# Minibinder mutations against an Aquisalimonas response regulator receiver domain

The target was a response regulator receiver domain-containing protein from Aquisalimonas.

Target sequence: MASDRIEPVSIVVVDDAKFTLEMLRRVLETTGYTDIRIARSAAEALAMLGERQADILLADWLMPEMDGLGLTREVRAQDAGSGHRTSIILLSGKEEAGALTEAYASGVDHFVTKSPDSEALLEAVRVAVDRIGGSPK

Starting binder sequence: SRLRELLELFKEMKEHAKGFGNPKIREDRELFVRATERVIRLVEAVLDAENEAIVEAFWDILEALYAAYWRLKERNSQ

The two are predicted to dock like this:
Amino acid sequence: MASDRIEPVSIVVVDDAKFTLEMLRRVLETTGYTDIRIARSAAEALAMLGERQADILLADWLMPEMDGLGLTREVRAQDAGSGHRTSIILLSGKEEAGALTEAYASGVDHFVTKSPDSEALLEAVRVAVDRIGGSPK
Amino acid sequence: SRLRELLELFKEMKEHAKGFGNPKIREDRELFVRATERVIRLVEAVLDAENEAIVEAFWDILEALYAAYWRLKERNSQ
């Protein structure tokens, strides 16, 4: 497609803490992403995605009321109705590694263990962006 | 201002950490809260002297404290 990535990659970031959202937004902006929406809850994220789809959803796994797995299931249901597939990256702690099988079964595309330097996060985003440009490899 | 935005982020992170109730992490939580309070006072002291270098320095500090905060959060849920 001419001029595209011509369209900016659309990212929604979800976490119940504003300092986390602002830090993640800054990391993504510094890397060069320009279409970033932030949501304080899974419900807010679902509303945003319903108004305008995103290419990538970055969601914290541990959130009150609806956690990252619950959000993943809702997004997959929403995607099925529209033919769009959102790339879903869950941000987790080390303890969630034992739940990886369930998370992938729910439709999560990537796990990222949080780290101070954001390298793993940015790599997961880069891989998701590469996949948007073509069929699954 | 950008320093005022950062100040609010440090304050929010501190308040979230104060809410961790796991007794096994109490001493580390208290140390984290006190360290974050010191950073808050430093930001407050330089609000009127904001420049790009100071803003970037406090972003670096926020990243370091965020890593420590996240480790406390994970231990709190164990």

Nothing here was measured; all structures and effects on binding are computed predictions.

## Around target Phe19 and Arg40

Trial 1 made Leu9Phe + Met13Trp + His16Leu + Lys73Trp in the starting binder, the first parent, and predicted affinity weakened sharply. In the parent, binder Leu9, Met13 and His16 lay along helix 1 and all touched target Phe19, while binder Lys73 on helix 3 formed a salt bridge with target Asp60. The variant could not be placed reliably on the target, so its contacts were unknown. Larger rings at positions 9 and 13 may have crowded target Phe19, but no single mutation could be blamed.

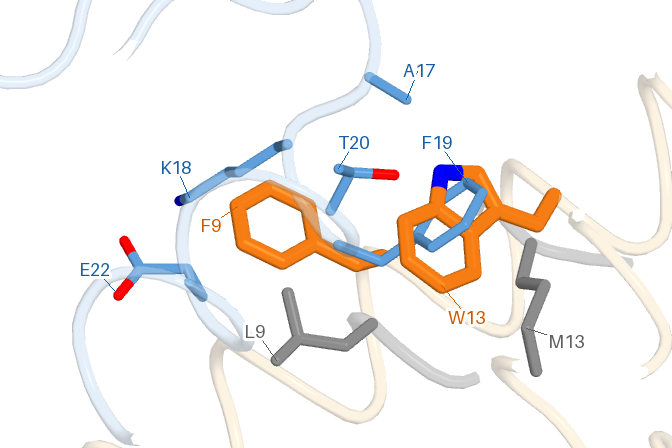
Leu9Phe and Met13Trp laid onto the parent's pose near target Lys18, Phe19 and Glu22, with old side chains in gray, new ones in orange and target residues in blue. These views use one predicted model apiece and draw its polar contacts as dashes; the text counts only contacts that most of the models share.

When Glu12Thr was introduced into the parent in trial 2, predicted binding declined. Binder Glu12 had rested against target Lys18 and Phe19, hydrogen-bonded to their backbone and formed a salt bridge with target Arg40. Threonine kept only the contact with Phe19, and a new contact between binder Glu74 and target Lys94 did not make up the difference. Target Lys18 and Phe19 begin a helix, where exposed backbone NH groups generally welcome a carboxylate. Threonine lacks that charge and was probably too short to reach them.

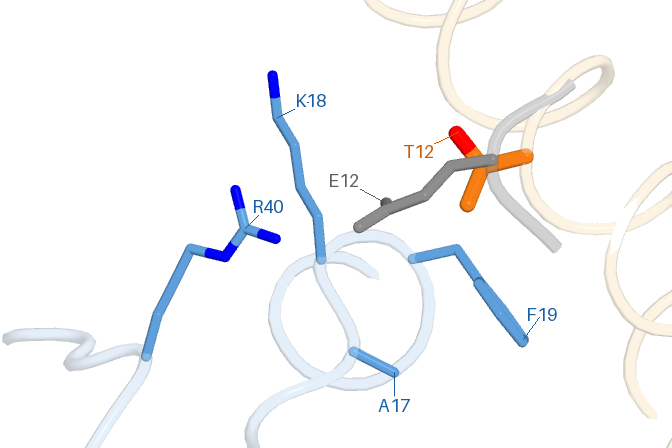
Glu12Thr beside target Ala17, Lys18, Phe19 and Arg40.

Trial 3 examined His16Lys. Predicted binding was essentially unaffected by it. The histidine had touched target Ala17 and Phe19, whereas the lysine kept Ala17, left Phe19 and paired with target Asp16. Binder Glu12 also picked up a contact with target Ala17. The new salt bridge seemed roughly to offset the lost ring contact, and the mutation was not carried forward.

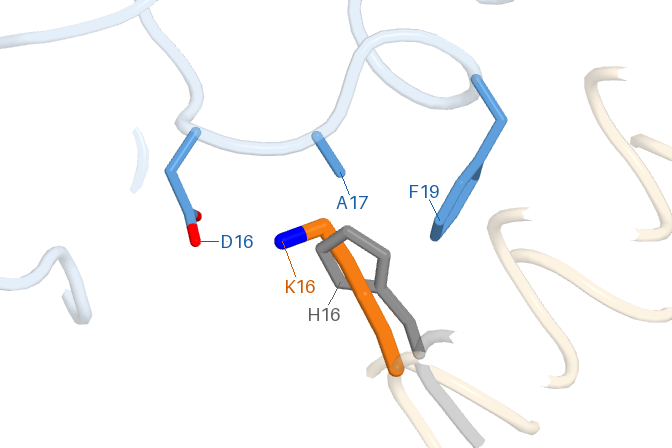
His16Lys with target Asp16, Ala17 and Phe19.

With Glu12Arg + Arg71Gln, in trial 4, the binder was predicted to hold the target far more loosely. No dependable bound structure emerged. Binder Arg71 had only grazed target Pro116, so the charge reversal at position 12 was the likelier cause, although it was not tested alone. Arginine cannot accept hydrogen bonds from backbone NH groups as glutamate does, and it would bring positive charge toward target Lys18 and Arg40.

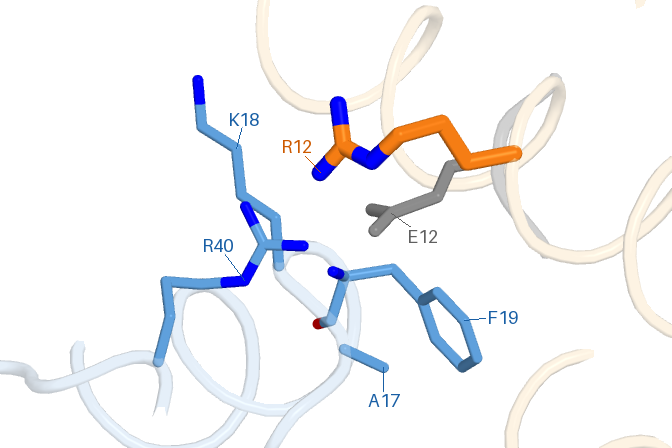
Glu12Arg laid onto the parent's pose, with target Ala17, Lys18, Phe19 and Arg40.

In trial 5, predicted affinity for the Tyr69Phe variant was about unaltered. Either ring at this helix 3 position lay against target Phe19, and binder Glu12 again gained a contact with target Ala17. The tyrosine's hydroxyl therefore appeared to add little, with the ring doing the work. The parent kept Tyr69.

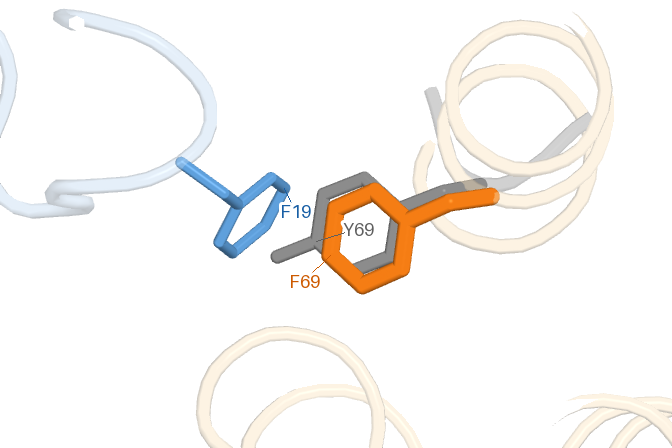
Tyr69Phe next to target Phe19.

## The target helix from Lys18 to Arg26 and the loop around Gly93

Trial 6 evaluated Leu9Ile + Glu63Arg + Lys73Ile + Glu74Lys, which hurt predicted binding badly. In the parent, Leu9 had touched target Lys18, Phe19 and Glu22, and Glu63 had touched target Met23. Binder Lys73 had paired with target Asp60, and binder Glu74 had sat on target Gly93, close to the like charge of target Glu96. The variant gave no trustworthy pose to compare with these. An arginine near target Arg26 or a branched isoleucine fitting poorly at position 9 might have contributed, and any relief of repulsion at position 74 was not enough to compensate.

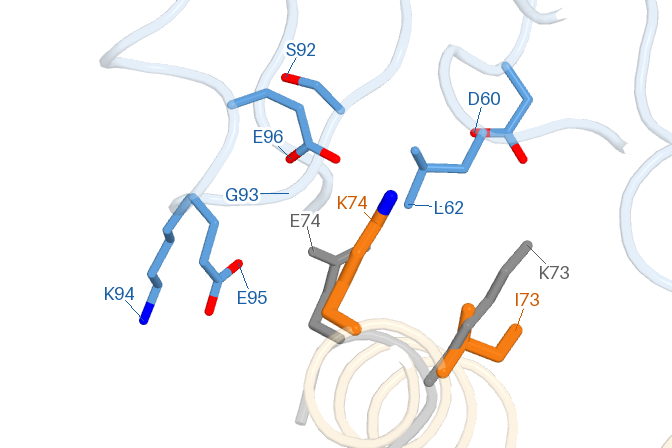
Glu74Lys and Lys73Ile laid onto the parent's pose, near target Asp60 and the stretch from Ser92 to Glu96.

In trial 7, Glu56Ala + Glu63Asp + Arg71His + Glu74Lys weakened predicted affinity. Alanine at position 56 gave up the salt bridge with target Arg26. Binder Asp63 still touched target Met23, and His71 settled against target Pro116, which the arginine had only brushed. Binder Lys74 left target Gly93 and found no lasting partner, despite the nearby negative charge of target Glu96. The lost salt bridge was a plausible cause, though the four mutations were not separated.

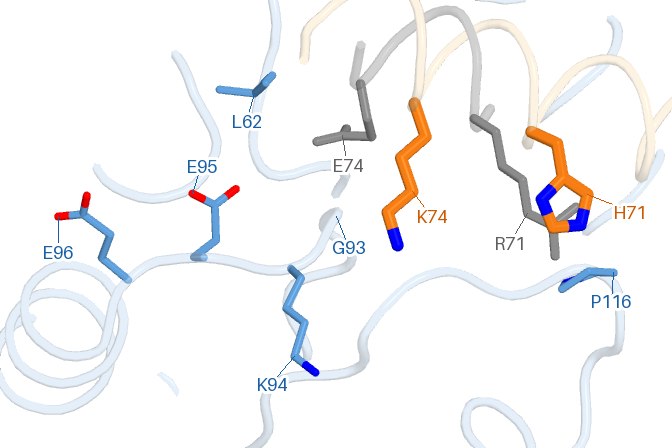
Glu74Lys and Arg71His with target Gly93, Lys94, Glu95, Glu96 and Pro116.

When Leu9Trp alone went into the parent in trial 8, predicted binding fell steeply. The leucine had fitted among target Lys18, Phe19 and Glu22, and with tryptophan the binder no longer had a well-defined position on the target. The indole was probably too bulky for that space. This suggested, without proving it, that Leu9Phe had played a part in trial 1.

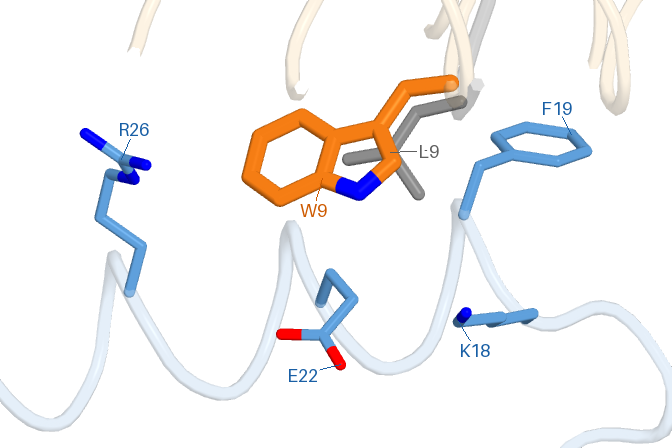
Leu9Trp with target Lys18, Phe19, Glu22 and Arg26.

Leu62Phe + Lys73Met was examined in trial 9. Predicted binding was enhanced, and the variant became the parent. Binder Leu62 had hardly reached target Met23, whereas Phe62 lay against both Met23 and Phe19 of the target. Binder Met73 lost the salt bridge with target Asp60 and made no stable contact in its place. Elsewhere, binder Trp59 gained a contact with target Glu22 and binder Glu63 paired with target Arg26, while binder Glu12 lost its salt bridge with target Arg40.

Fuller coverage of the hydrophobic patch was an attractive explanation, but removing a lysine that may have been costly to bury could also have helped. In either case, the bridge to target Asp60 appeared dispensable.

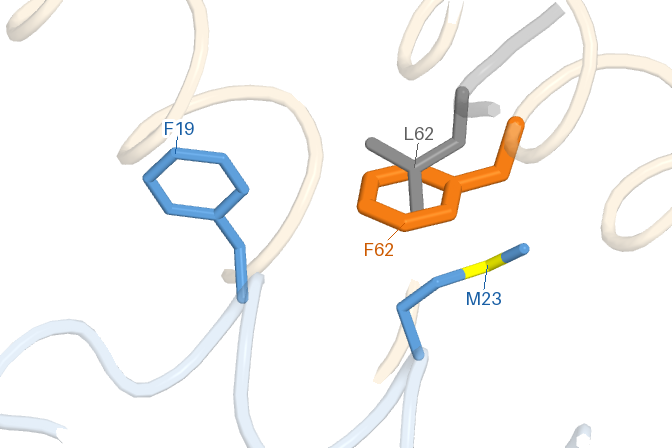
Leu62Phe with target Phe19 and Met23.

## Target Glu22, Met23 and the loop from Lys114 to Pro116

Carrying Glu5Phe + Trp59Tyr + Trp70Phe + Glu74Gln, the trial 10 binder was predicted to bind more tightly, and it became the parent. Binder Glu5 had made no lasting contact, but Phe5 leaned on target Glu22. Binder Tyr59 kept the tryptophan's contacts with target Glu22 and Arg26 and added a hydrogen bond to Glu22. Across the interface, binder Trp70 had touched target Lys114, and Phe70 extended this to Ser115 and Pro116. Position 74 stayed marginal, skimming target Lys94 before and target Lys114 and Pro116 afterward. The gain could have come from around target Glu22, from the loop or from both.

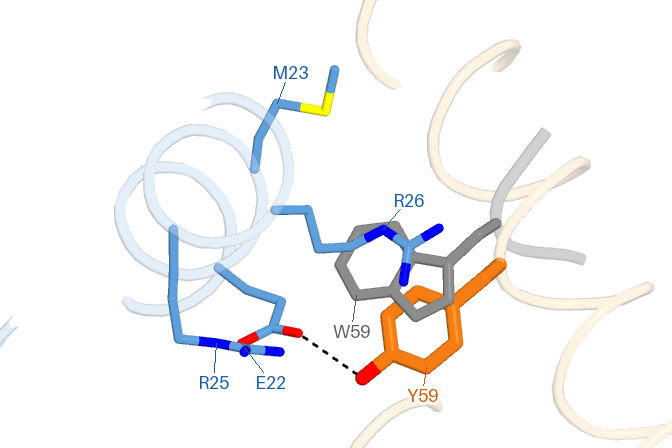
Trp59Tyr with target Glu22, Met23, Arg25 and Arg26.

In trial 11, predicted affinity for the Tyr59Trp + Tyr66Trp variant was compromised. Back at position 59, tryptophan touched target Arg26 but lost both the hydrogen bond and the packing with target Glu22. Binder Trp66 met target Phe19 and Met23, as Tyr66 had. The result fitted a useful role for Tyr59, although the larger ring at position 66 may have carried a cost that the contacts did not reveal.

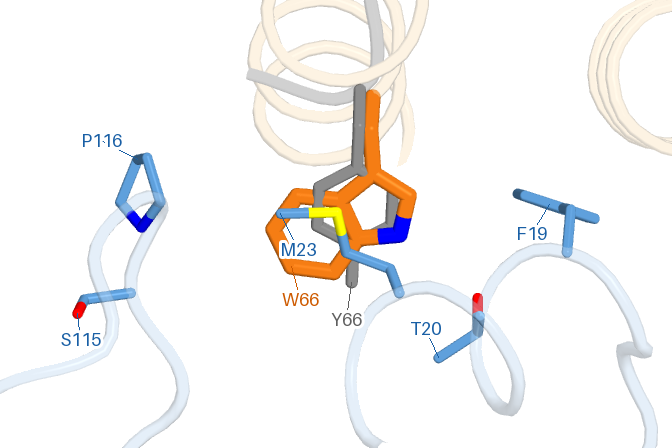
Tyr66Trp with target Phe19, Thr20, Met23, Ser115 and Pro116.

Trial 12 evaluated Glu12Gln + Tyr59His + Glu63Met + Phe70Ala, which greatly hurt predicted binding. No reliable complex was obtained, so only the parent's contacts offered clues. The mutations removed the charge that binder Glu12 presented to the backbone of target Lys18 and Phe19, and the one that binder Glu63 presented to target Arg26. They also replaced the tyrosine bonded to target Glu22 and cut away the ring lying on target Lys114, Ser115 and Pro116. Several losses may have added together.

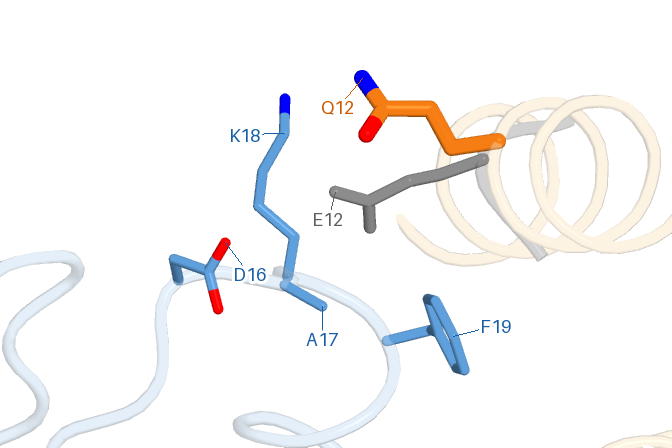
Glu12Gln laid onto the parent's pose, with target Asp16, Ala17, Lys18 and Phe19.

## Both sides of target Phe19 and the neighboring loops

In trial 13, Glu12Tyr + His16Val weakened predicted affinity severely, leaving the binder without a credible pose. Both parent residues had touched target Phe19, and Glu12 had also hydrogen-bonded to the backbone of target Lys18 and Phe19. Tyrosine put a bulky neutral ring in place of the carboxylate, while valine is short and favors helices poorly. Earlier trials pointed toward position 12, but tolerance of lysine at position 16 did not establish that valine was harmless.

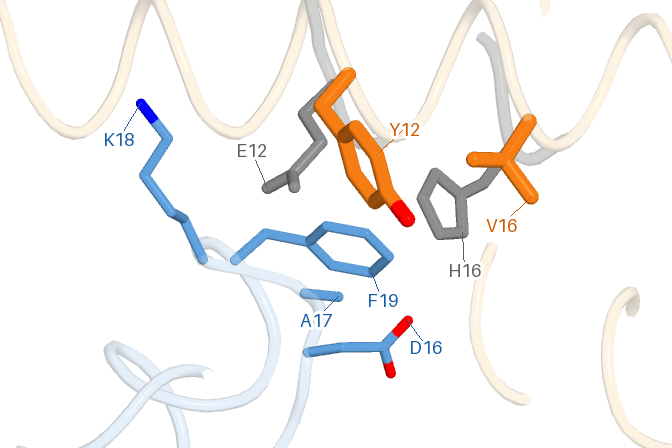
Glu12Tyr and His16Val laid onto the parent's pose, with target Asp16, Ala17, Lys18 and Phe19.

When Phe62Ser + Tyr69Phe was introduced in trial 14, predicted binding dropped sharply and the binder's placement became uncertain. In the parent, Phe62 had covered target Phe19, Glu22 and Met23, and Tyr69 had touched target Phe19. Since Tyr69Phe had made little difference in the starting binder, Phe62Ser was the probable cause. A small polar serine would leave a gap over the hydrophobic center of the site.

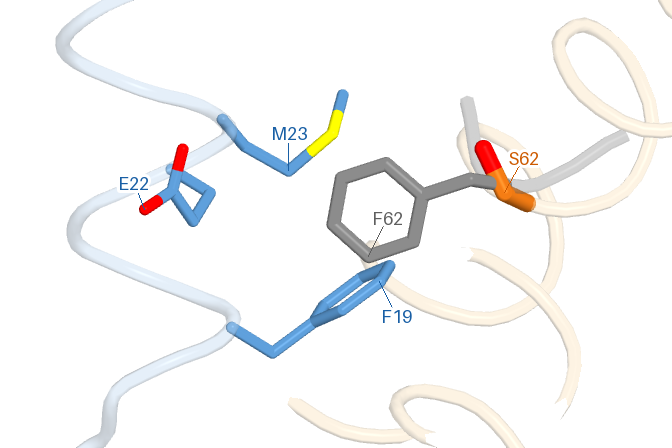
Phe62Ser with target Phe19, Glu22 and Met23.

Trial 15 examined Phe70Leu. Predicted binding was enhanced by it, and the variant became the parent. Leucine kept the phenylalanine's contacts with target Ser115 and Pro116 but released target Lys114, which binder Met73 now touched. As the only mutation, it could be credited with the gain. The smaller aliphatic side chain may have fitted the loop better and let the methionine approach.

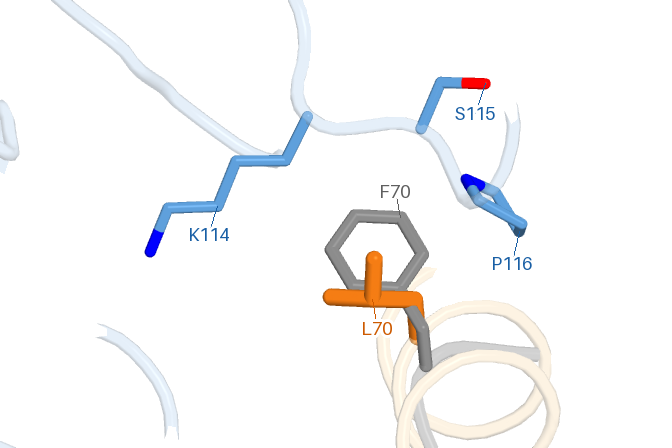
Phe70Leu with target Lys114, Ser115 and Pro116.

With Glu12Met + Ala67Ser, in trial 16, the binder was predicted to bind far more loosely, and the parent was retained. In that parent, Glu12 touched target Ala17, Lys18 and Phe19, hydrogen-bonded to the Lys18 backbone and was again paired with target Arg40. Binder Ala67 only skimmed target Pro116. The variant's contacts could not be established, but methionine can reproduce neither of the glutamate's polar interactions well. That made Glu12Met the stronger suspect, without excluding Ala67Ser.

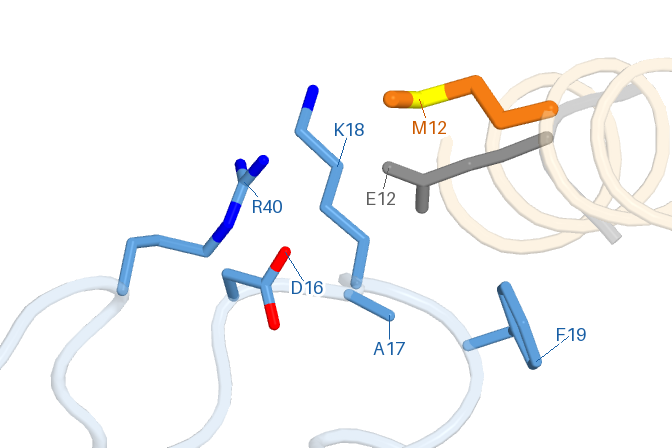
Glu12Met laid onto the parent's pose, with target Ala17, Lys18, Phe19 and Arg40.

## The whole interface

The best design came from trial 15 and differed from the start by Glu5Phe + Trp59Tyr + Leu62Phe + Trp70Leu + Lys73Met + Glu74Gln. Its predicted binding was far better than that of the starting binder, and its interface was modelled with confidence.

Final binder sequence: SRLRFLLELFKEMKEHAKGFGNPKIREDRELFVRATERVIRLVEAVLDAENEAIVEAFYDIFEALYAAYLRLMQRNSQ

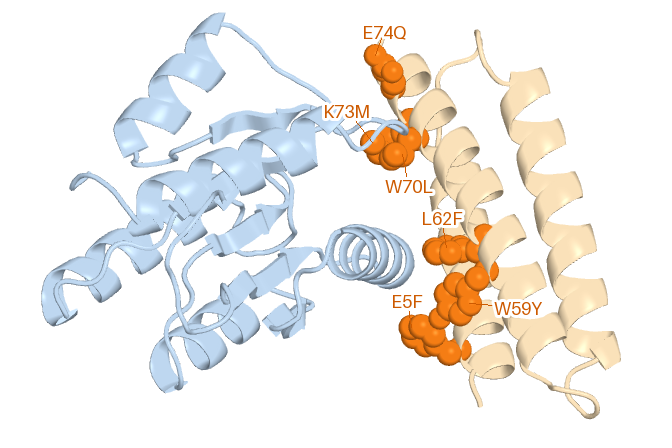
The final complex, with the target in pale blue, the binder in pale orange and the side chains that differ from the start as orange spheres.

The predictions favored a largely hydrophobic enclosure for target Phe19 and Met23, built from binder Leu9, Met13 and His16 on helix 1 and the rings of Phe62, Tyr66 and Tyr69 on helix 3. Lysine at position 16 and phenylalanine at position 69 were each tolerated in the starting binder. At the target's Lys114 to Pro116 loop, leucine was preferred to phenylalanine at binder position 70, with Arg71 and Met73 alongside.

Around that core, the predictions favored well-matched polar groups. Chief among them was binder Glu12, at the start of the target helix and near target Arg40. Every variant that replaced it fared worse, although only threonine was tested alone. The best design also met target Glu22 with the hydroxyl of Tyr59 and the ring of Phe5, target Arg26 with Glu63, and target Lys18 with Glu8.

The predictions argued most directly against tryptophan at binder position 9 and against giving up the glutamate at position 12. On the less certain evidence of combined mutations, they also argued against a small polar residue at position 62, tryptophans at both 59 and 66, and stripping acidic side chains from around target Arg26.